# Designing a minibinder against a Rathayibacter VRR-NUC protein

The target is a VRR-NUC domain-containing protein from an unclassified Rathayibacter.

Target sequence: MAAIQQVPNLTVAEYNLLRAKQTTEAGLQREVIARAELRRWMSYHTHDSRRSNPGYPDLHLVHPGAGLSLFLELKTHTGRVRPEQRTWIDALRATGHRAYLVRPLDLFEGTVDHLLDPRNAATWPGETA

Starting binder, the first reference: DRFDEARKFIEGAGPAVRRVMEDIYNGAKGLYALKENGRLSKEEYERIFRSLRRMYGFNEDLAELIDMLEEIFQ

In silico complex, binder last:
């Protein structure tokens, strides 16, 4: 009875934003990996990125059945993208790899699931400008 | 509790699919609260459930969960 006081007057968009603001980077990673595994992606993430080249993406996803590879940099809703992270993403893209920045709103609004669907390889949504 | 059947279904699932089920379940509970407060139209939740089926319909357990949850909104 003490009332659920959390979302009485929010729109769907406002609710998704609230969820996004509360999502940690580790939580985002676990959610992305779970959805990738459901779709038969193999995943690699470093537990100690400090021992790798600065800015290298957090996740590398490989779909052997579809012949696909993805590199994902994960950020919290307001997390800053460091220059070395942008450099790696740009370089991976320039060399023909698919590399994207992913934030929690991408999870809640369906962009992550679109990226992970092997059938969408030809119709990738880019990062918004 | 109108969400009890769905919760029991989730508790029976394997660990990997369960995490995705829990996310969908928690999202649906939030959407239901919005609907009860007049902040979610019928068109909006129908669109959301169609999108969920498009994203997860490949998995039989997720498709069933989505059906169970949408029934609550009827």
């Amino acid at each position: 009875m003490a009332a659920i006081q959390q979302v009485p007057n929010l729109t769907v968009a406002e609710y998704n934003l609230l969820r996004a603001k509360q999502t940690t980077e580790a939580g985002l990673q676990r959610e992305v990996i779970a959805r990738a595994e459901l779709r038969r992606w193999m995943s690699y993430h470093t537990h100690d990125s400090r021992r790798s080249n600065p800015g290298y993406p957090d996740l590398h996803l490989v779909h052997p059945g579809a012949g696909l590879s993805l590199f994902l940099e994960l950020k919290t809703h307001t997390g800053r993208v460091r220059p070395e992270q942008r450099t790696w993403i740009d370089a991976l893209r320039a060399t023909g790899h698919r590399a994207y920045l992913v934030r929690p709103l991408d999870l809640f609004e369906g962009t992550v699931d679109h990226l992970l669907d092997p059938r969408n390889a030809a119709t990738w949504p880019g990062e918004t400008a | 509790d109108r969400f009890d059947e769905a919760r029991k279904f989730i508790e029976g699932a394997g660990p990997a699919v369960r995490r995705v089920m829990e996310d969908i379940y928690n999202g649906a509970k939030g959407l239901y609260a919005l609907k009860e407060n007049g902040r979610l139209s019928k068109e909006e939740y129908e669109r959301i459930f169609r999108s969920l089926r498009r994203m997860y319909g490949f998995n039989e357990d997720l498709a069933e969960l989505i059906d169970m949850l949408e029934e609550i909104f009827q």

Nothing here is measured in a lab: the structures are computed, and each effect reflects how a prediction model rates the interface.

## What does Asp23Gln do?

It is predicted to improve binding and becomes the reference. On the binder's second helix, Asp23 forms salt bridges with target Arg19 and Arg35 but sits near the negative charge of target Glu31. Neutral glutamine rests against Glu31 and hydrogen-bonds to Arg35. Easing that repulsion may outweigh the lost salt bridges, which include one between binder Arg19 and target Glu31.

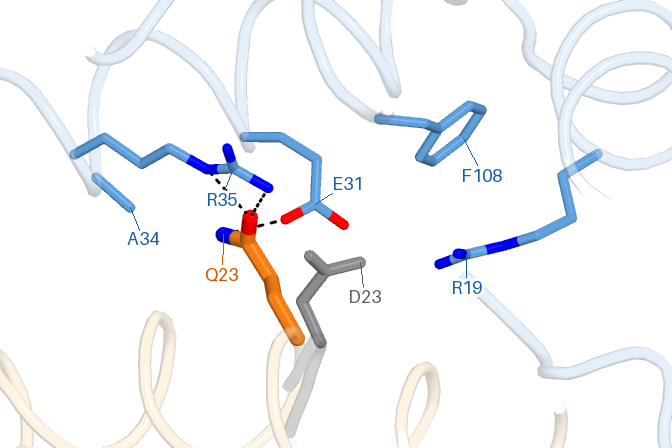
Asp23Gln, with the old side chain gray, the new one orange, and target residues including Arg19, Glu31 and Arg35 blue. These views use one predicted model apiece and draw its polar contacts as dashes; the text goes by what most predictions agree on, which may be fewer bonds.

## How does Leu34Ile fare?

The design ranks higher, and the substitution is carried forward. Further along the second helix, leucine contacts target Leu10, Val12 and Tyr15, while isoleucine trades Leu10 for Thr11. Both are hydrophobic and equal in size, so the gain probably comes from shape.

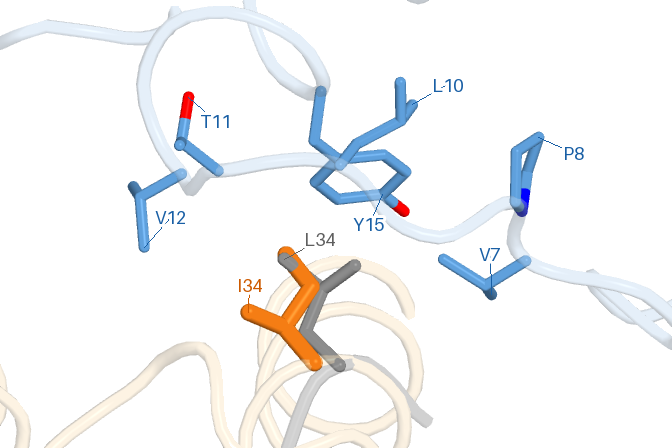
Leu34Ile beside target Leu10, Thr11, Val12 and Tyr15.

## What about Asn59Asp with Gln23Asp and Ile34Leu?

Together they are expected to reduce affinity sharply, so the reference stands. Two are reversions, returning binder Asp23 to the neighborhood of target Glu31 and binder Leu34 to target Leu10. Binder loop position 59 only grazes target Leu38 either way. Undoing two gains plausibly explains the drop, though Asn59Asp may contribute.

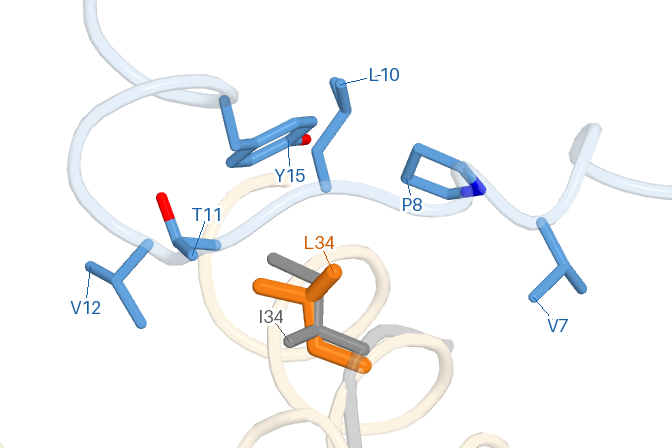
Ile34Leu beside target Leu10, Thr11, Val12 and Tyr15.

## What happens with Val20Asp, Arg54Thr and Phe58Glu?

This step ranks far lower and is set aside. In the reference, binder Val20 lies against target Ala34, Arg35 and Leu38, and binder Phe58 against target Leu38 and Arg39. The backbone of binder Arg54 hydrogen-bonds to target Arg119. The variant cannot be placed reliably on the target. Two carboxylates would suit hydrophobic Leu38 poorly, but no substitution can be singled out.

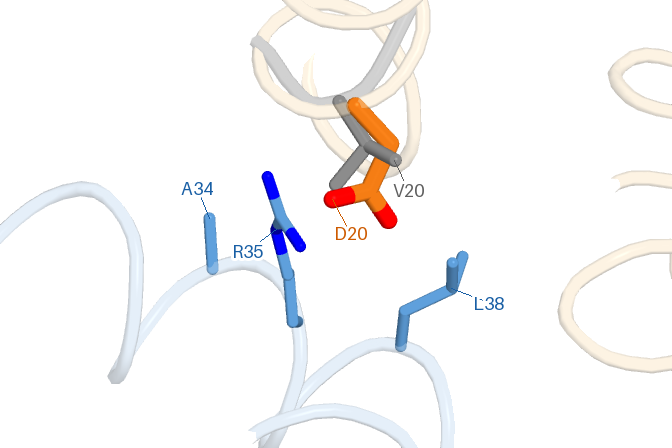
Val20Asp overlaid on the reference pose, with target Ala34, Arg35 and Leu38.

## Where does Ile34Asn lead?

It is predicted to impair binding severely and is not kept. Binder Ile34 nestles against target Thr11, Val12 and Tyr15, whereas asparagine yields no dependable bound structure. A polar amide is probably a poor match for this largely hydrophobic patch.

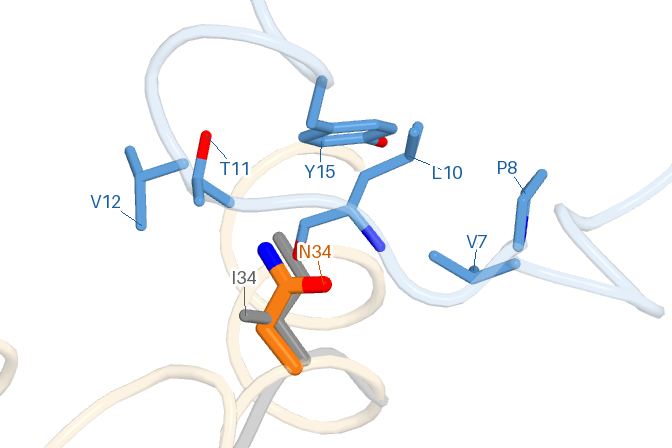
Ile34Asn overlaid on the reference pose, with target Thr11, Val12 and Tyr15.

## What is the effect of Asn37Ser?

Serine ranks lower, so asparagine stays. Late in the second helix, binder Asn37 only brushes target Val7, Pro8 and Asn9, while serine hydrogen-bonds to the backbone of Pro8. The contacts do not explain the loss, and a new hydrogen bond evidently guarantees no gain.

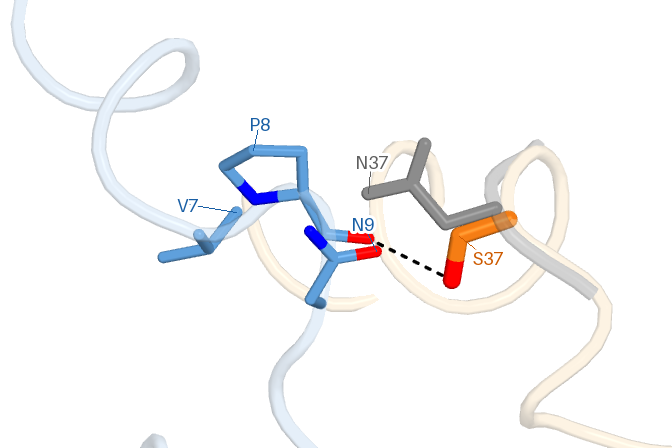
Asn37Ser near target Val7, Pro8 and Asn9.

## How does Val20Leu compare?

A large reduction in affinity is expected, and valine remains. From the second helix, binder Val20 fits against target Ala34, Arg35 and Leu38, but leucine keeps only Arg35. Binder Gln23 loses its hydrogen bond to that arginine, while binder Tyr56 gains one and leaves target Leu38. Leucine may be too bulky here, shifting the surrounding interface.

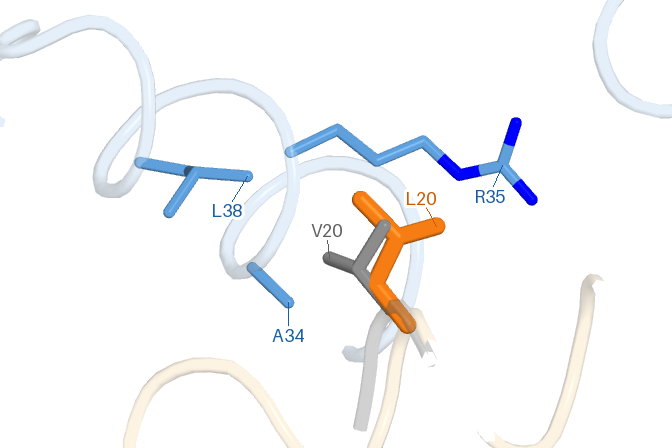
Val20Leu with target Ala34, Arg35 and Leu38.

## What does Gly27Lys do?

The ranking is about the same, and the reference is unchanged. Binder Gly27, midway along the second helix, scarcely reaches target Tyr15 and Arg19. The long lysine extends to hydrogen-bond with the backbone of target Phe108. The cost of holding a flexible side chain still may offset that bond.

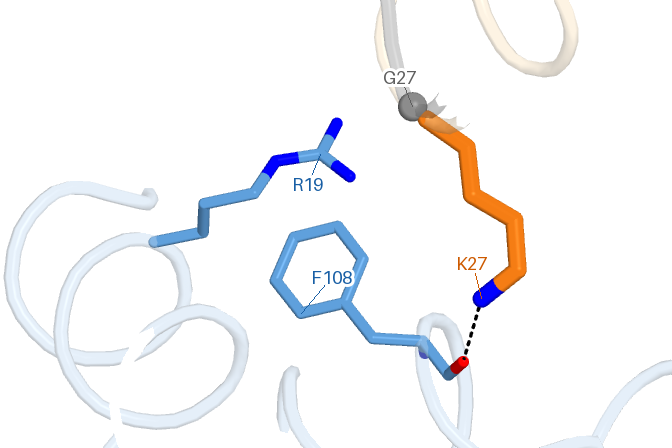
Gly27Lys with target Arg19 and Phe108.

## And Arg53His?

Predicted binding hardly changes, so arginine is retained. Neither side chain makes a consistent target contact from this spot on the binder's third helix, which probably explains the indifference.

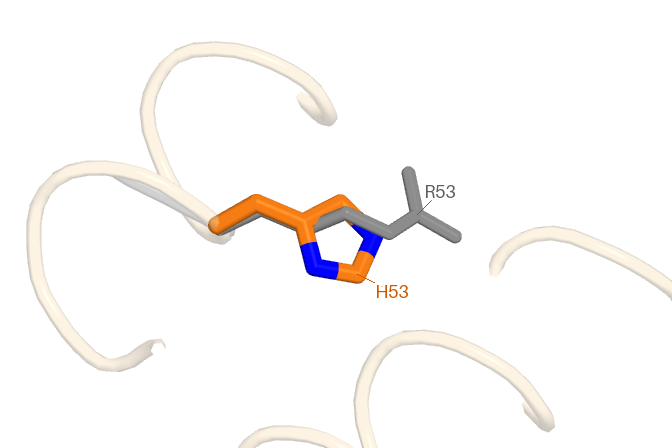
Arg53His, with no target residue close enough to draw.

## How does Gln23Phe fare?

It is expected to enhance affinity and gives a new reference. Binder Gln23 touches target Glu31 and hydrogen-bonds to Arg35. Phenylalanine gives up that bond but lies against both residues, reaches target Leu107 and Phe108, and bonds to target Arg19 through its backbone. Covering this hydrophobic pair with an aromatic ring likely helps.

Other contacts shift too: binder Asn26 and Leu31 engage target Tyr15, and binder Ile34 exchanges target Val12 for Val7.

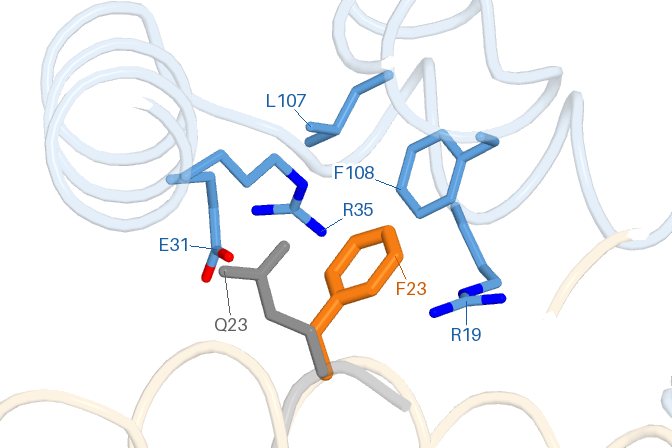
Gln23Phe among target Arg19, Glu31, Arg35, Leu107 and Phe108.

## What comes of Val17Met, Asn26Ile and Tyr56Lys?

The combination ranks far below the reference and is dropped. Beforehand, binder Val17 touches target Leu38, the backbone of binder Asn26 bonds to target Tyr15, and binder Tyr56 hydrogen-bonds to target Arg35 and Asp113. Afterward, the bound arrangement is too uncertain to read. Replacing a ring with a positive charge near Arg35 could be costly, but the three effects cannot be separated.

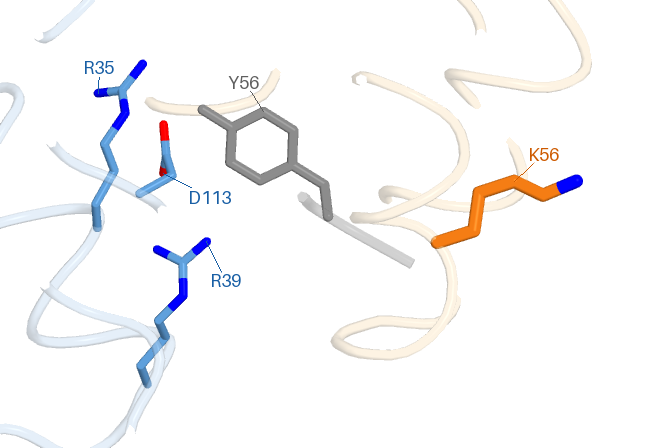
Tyr56Lys overlaid on the reference pose, with target Arg35, Arg39 and Asp113.

## What about Val17Ala, Met55Arg and Tyr56Phe?

These are predicted to improve binding, and all three enter the reference. On the third helix, binder Met55 rests against target Asp113. Arginine adds a salt bridge to it, contacts target Gly110 and hydrogen-bonds to the backbones of target Leu107 and Phe108, despite approaching the positive target Arg35.

Binder Phe56 lacks tyrosine's hydrogen bonds but lies against target Arg35 and Asp113, while binder Ala17 largely withdraws from target Leu38. The arginine network is a plausible source of the gain, though the credit belongs to the group.

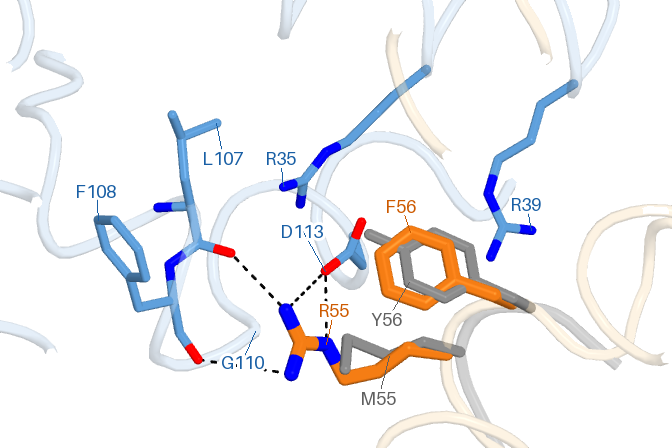
Met55Arg and Tyr56Phe with target Arg35, Leu107, Phe108, Gly110 and Asp113.

## What is the effect of Ala33Leu?

Expected affinity is roughly level, and alanine stays. On the second helix, binder Ala33 contacts target Pro8, and leucine reaches target Val7 as well. Extra hydrophobic contact at this spot seems to add little.

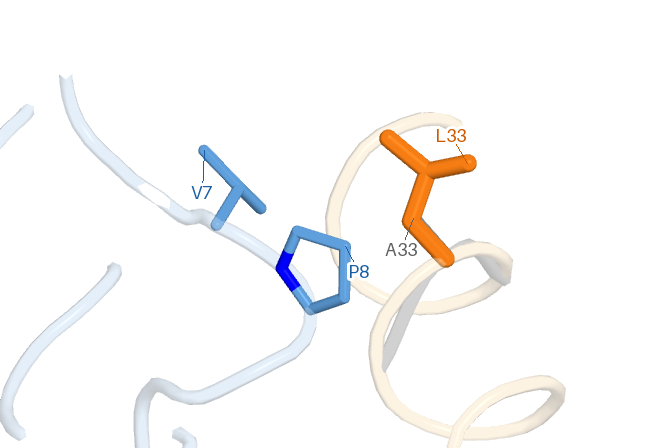
Ala33Leu beside target Val7 and Pro8.

## How do Phe23Ala, Leu31Phe and Leu40Arg play out?

The variant ranks lower and is not adopted. Binder Ala23 loses the ring's contacts with target Leu107 and Phe108 and only skims Glu31. Binder Phe31 keeps target Val12 and adds Tyr15. In the binder's loop, where Leu40 grazes target Val12, arginine touches target Thr11 and bonds to the backbone of Leu10. These additions apparently fail to make up for the missing ring, although none is tested alone.

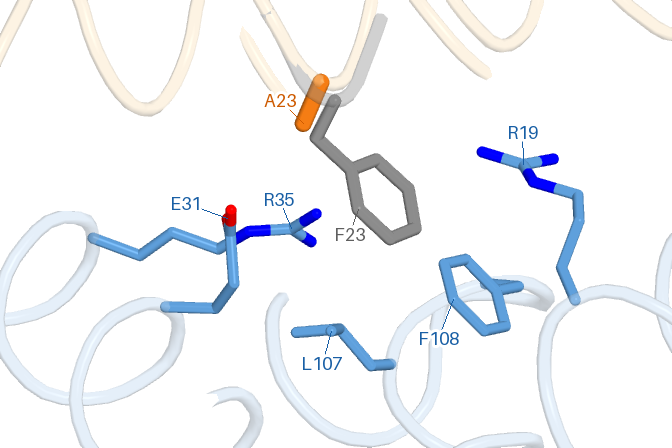
Phe23Ala among target Glu31, Arg35, Leu107 and Phe108.

## Where does Phe58Val lead?

Valine is predicted to impair binding, so the reference holds. From a binder loop, Phe58 leans on target Leu38 and Arg39. Valine loses both and makes only glancing contact with target Arg119. Hydrophobicity alone seems insufficient without the ring's reach.

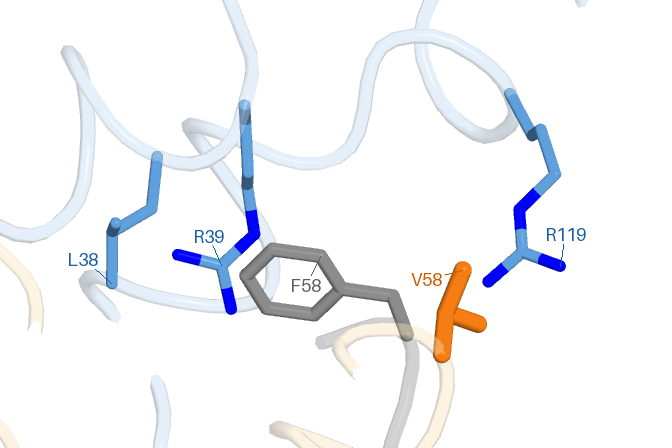
Phe58Val with target Leu38, Arg39 and Arg119.

## What happens with Ala17Val, Ile34Thr and Phe56Met?

They are expected to reduce affinity greatly, and none is kept. Binder Val17 regains target Leu38, but neighboring binder Ala16 loses target Ala34, Glu37 and Leu38. Binder Thr34 gives up isoleucine's contacts with target Val7 and Tyr15, while binder Met56 preserves those with target Arg35 and Asp113. Given the Ile34Asn result, the polar threonine is a reasonable suspect, though this step does not isolate it.

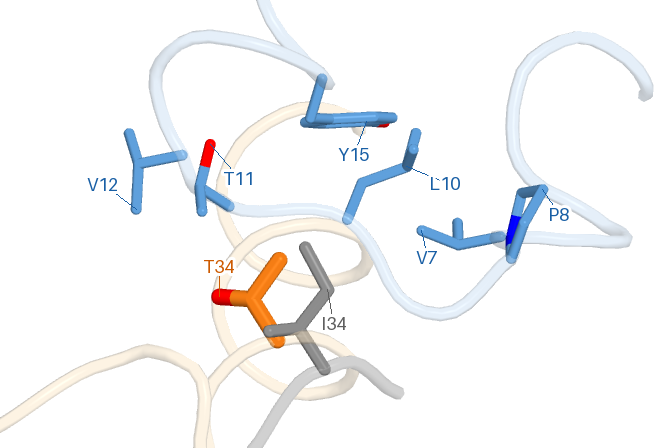
Ile34Thr near target Val7, Leu10, Thr11, Val12 and Tyr15.

## How does Ala16Leu compare?

It ranks lower, leaving alanine in place. Both side chains contact target Ala34, Glu37 and Leu38 from the second helix. With leucine, however, binder Arg19 loses its salt bridge to target Glu31 and its bond to the backbone of target Gly27, and binder Asn37 loses a bond to target Asn9. The added bulk may nudge the helix out of position.

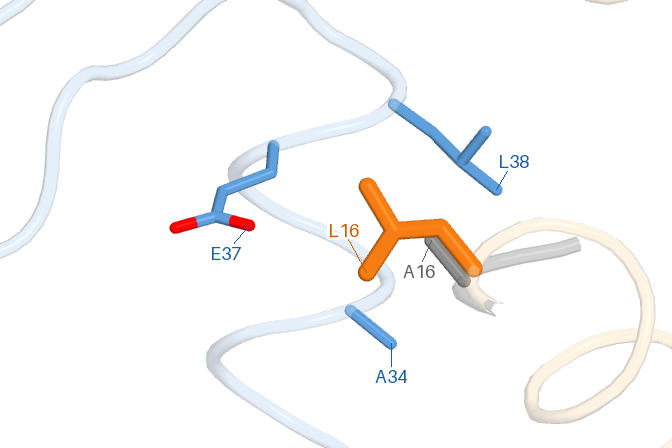
Ala16Leu with target Ala34, Glu37 and Leu38.

## What does this target want from a binder?

The best design combines Val17Ala, Asp23Phe (by way of glutamine), Leu34Ile, Met55Arg and Tyr56Phe. It ranks far higher than the start, and its interface is predicted with confidence.

Final sequence: DRFDEARKFIEGAGPAARRVMEFIYNGAKGLYAIKENGRLSKEEYERIFRSLRRRFGFNEDLAELIDMLEEIFQ

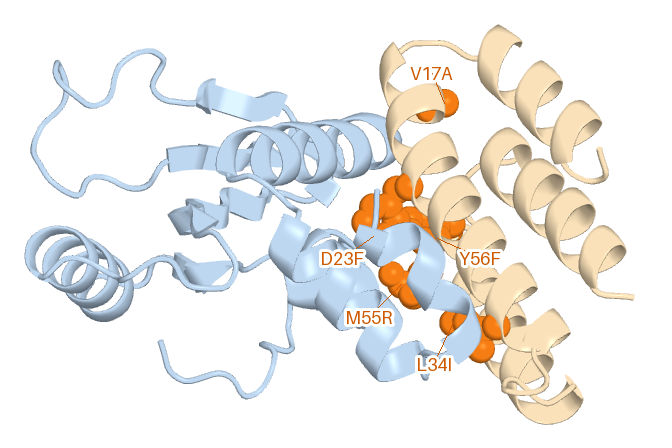
The final complex, with the target pale blue, the binder pale orange, and side chains that differ from the start as orange spheres.

The predictions favor hydrophobic side chains of well-matched size along the binder's second helix. Compact Ala16 and Val20 suit the surface around target Ala34 and Leu38, aromatic Phe23 reaches target Leu107 and Phe108, and branched Ile34 meets target Val7 and Tyr15. Beyond that helix, they favor a ring at binder position 58 against target Leu38 and Arg39. Binder Arg55 and Phe56 appear to suit the area around target Asp113, though their benefit is seen only together with Ala17.

On the binder, the predictions argue against leucine's bulk at 16 or 20, a negative charge at 23, a polar residue at 34, and shrinking the side chain at 58 or, probably, 23. They also prefer asparagine to serine at 37, while the substitutions tried at 27, 33 and 53 make little difference.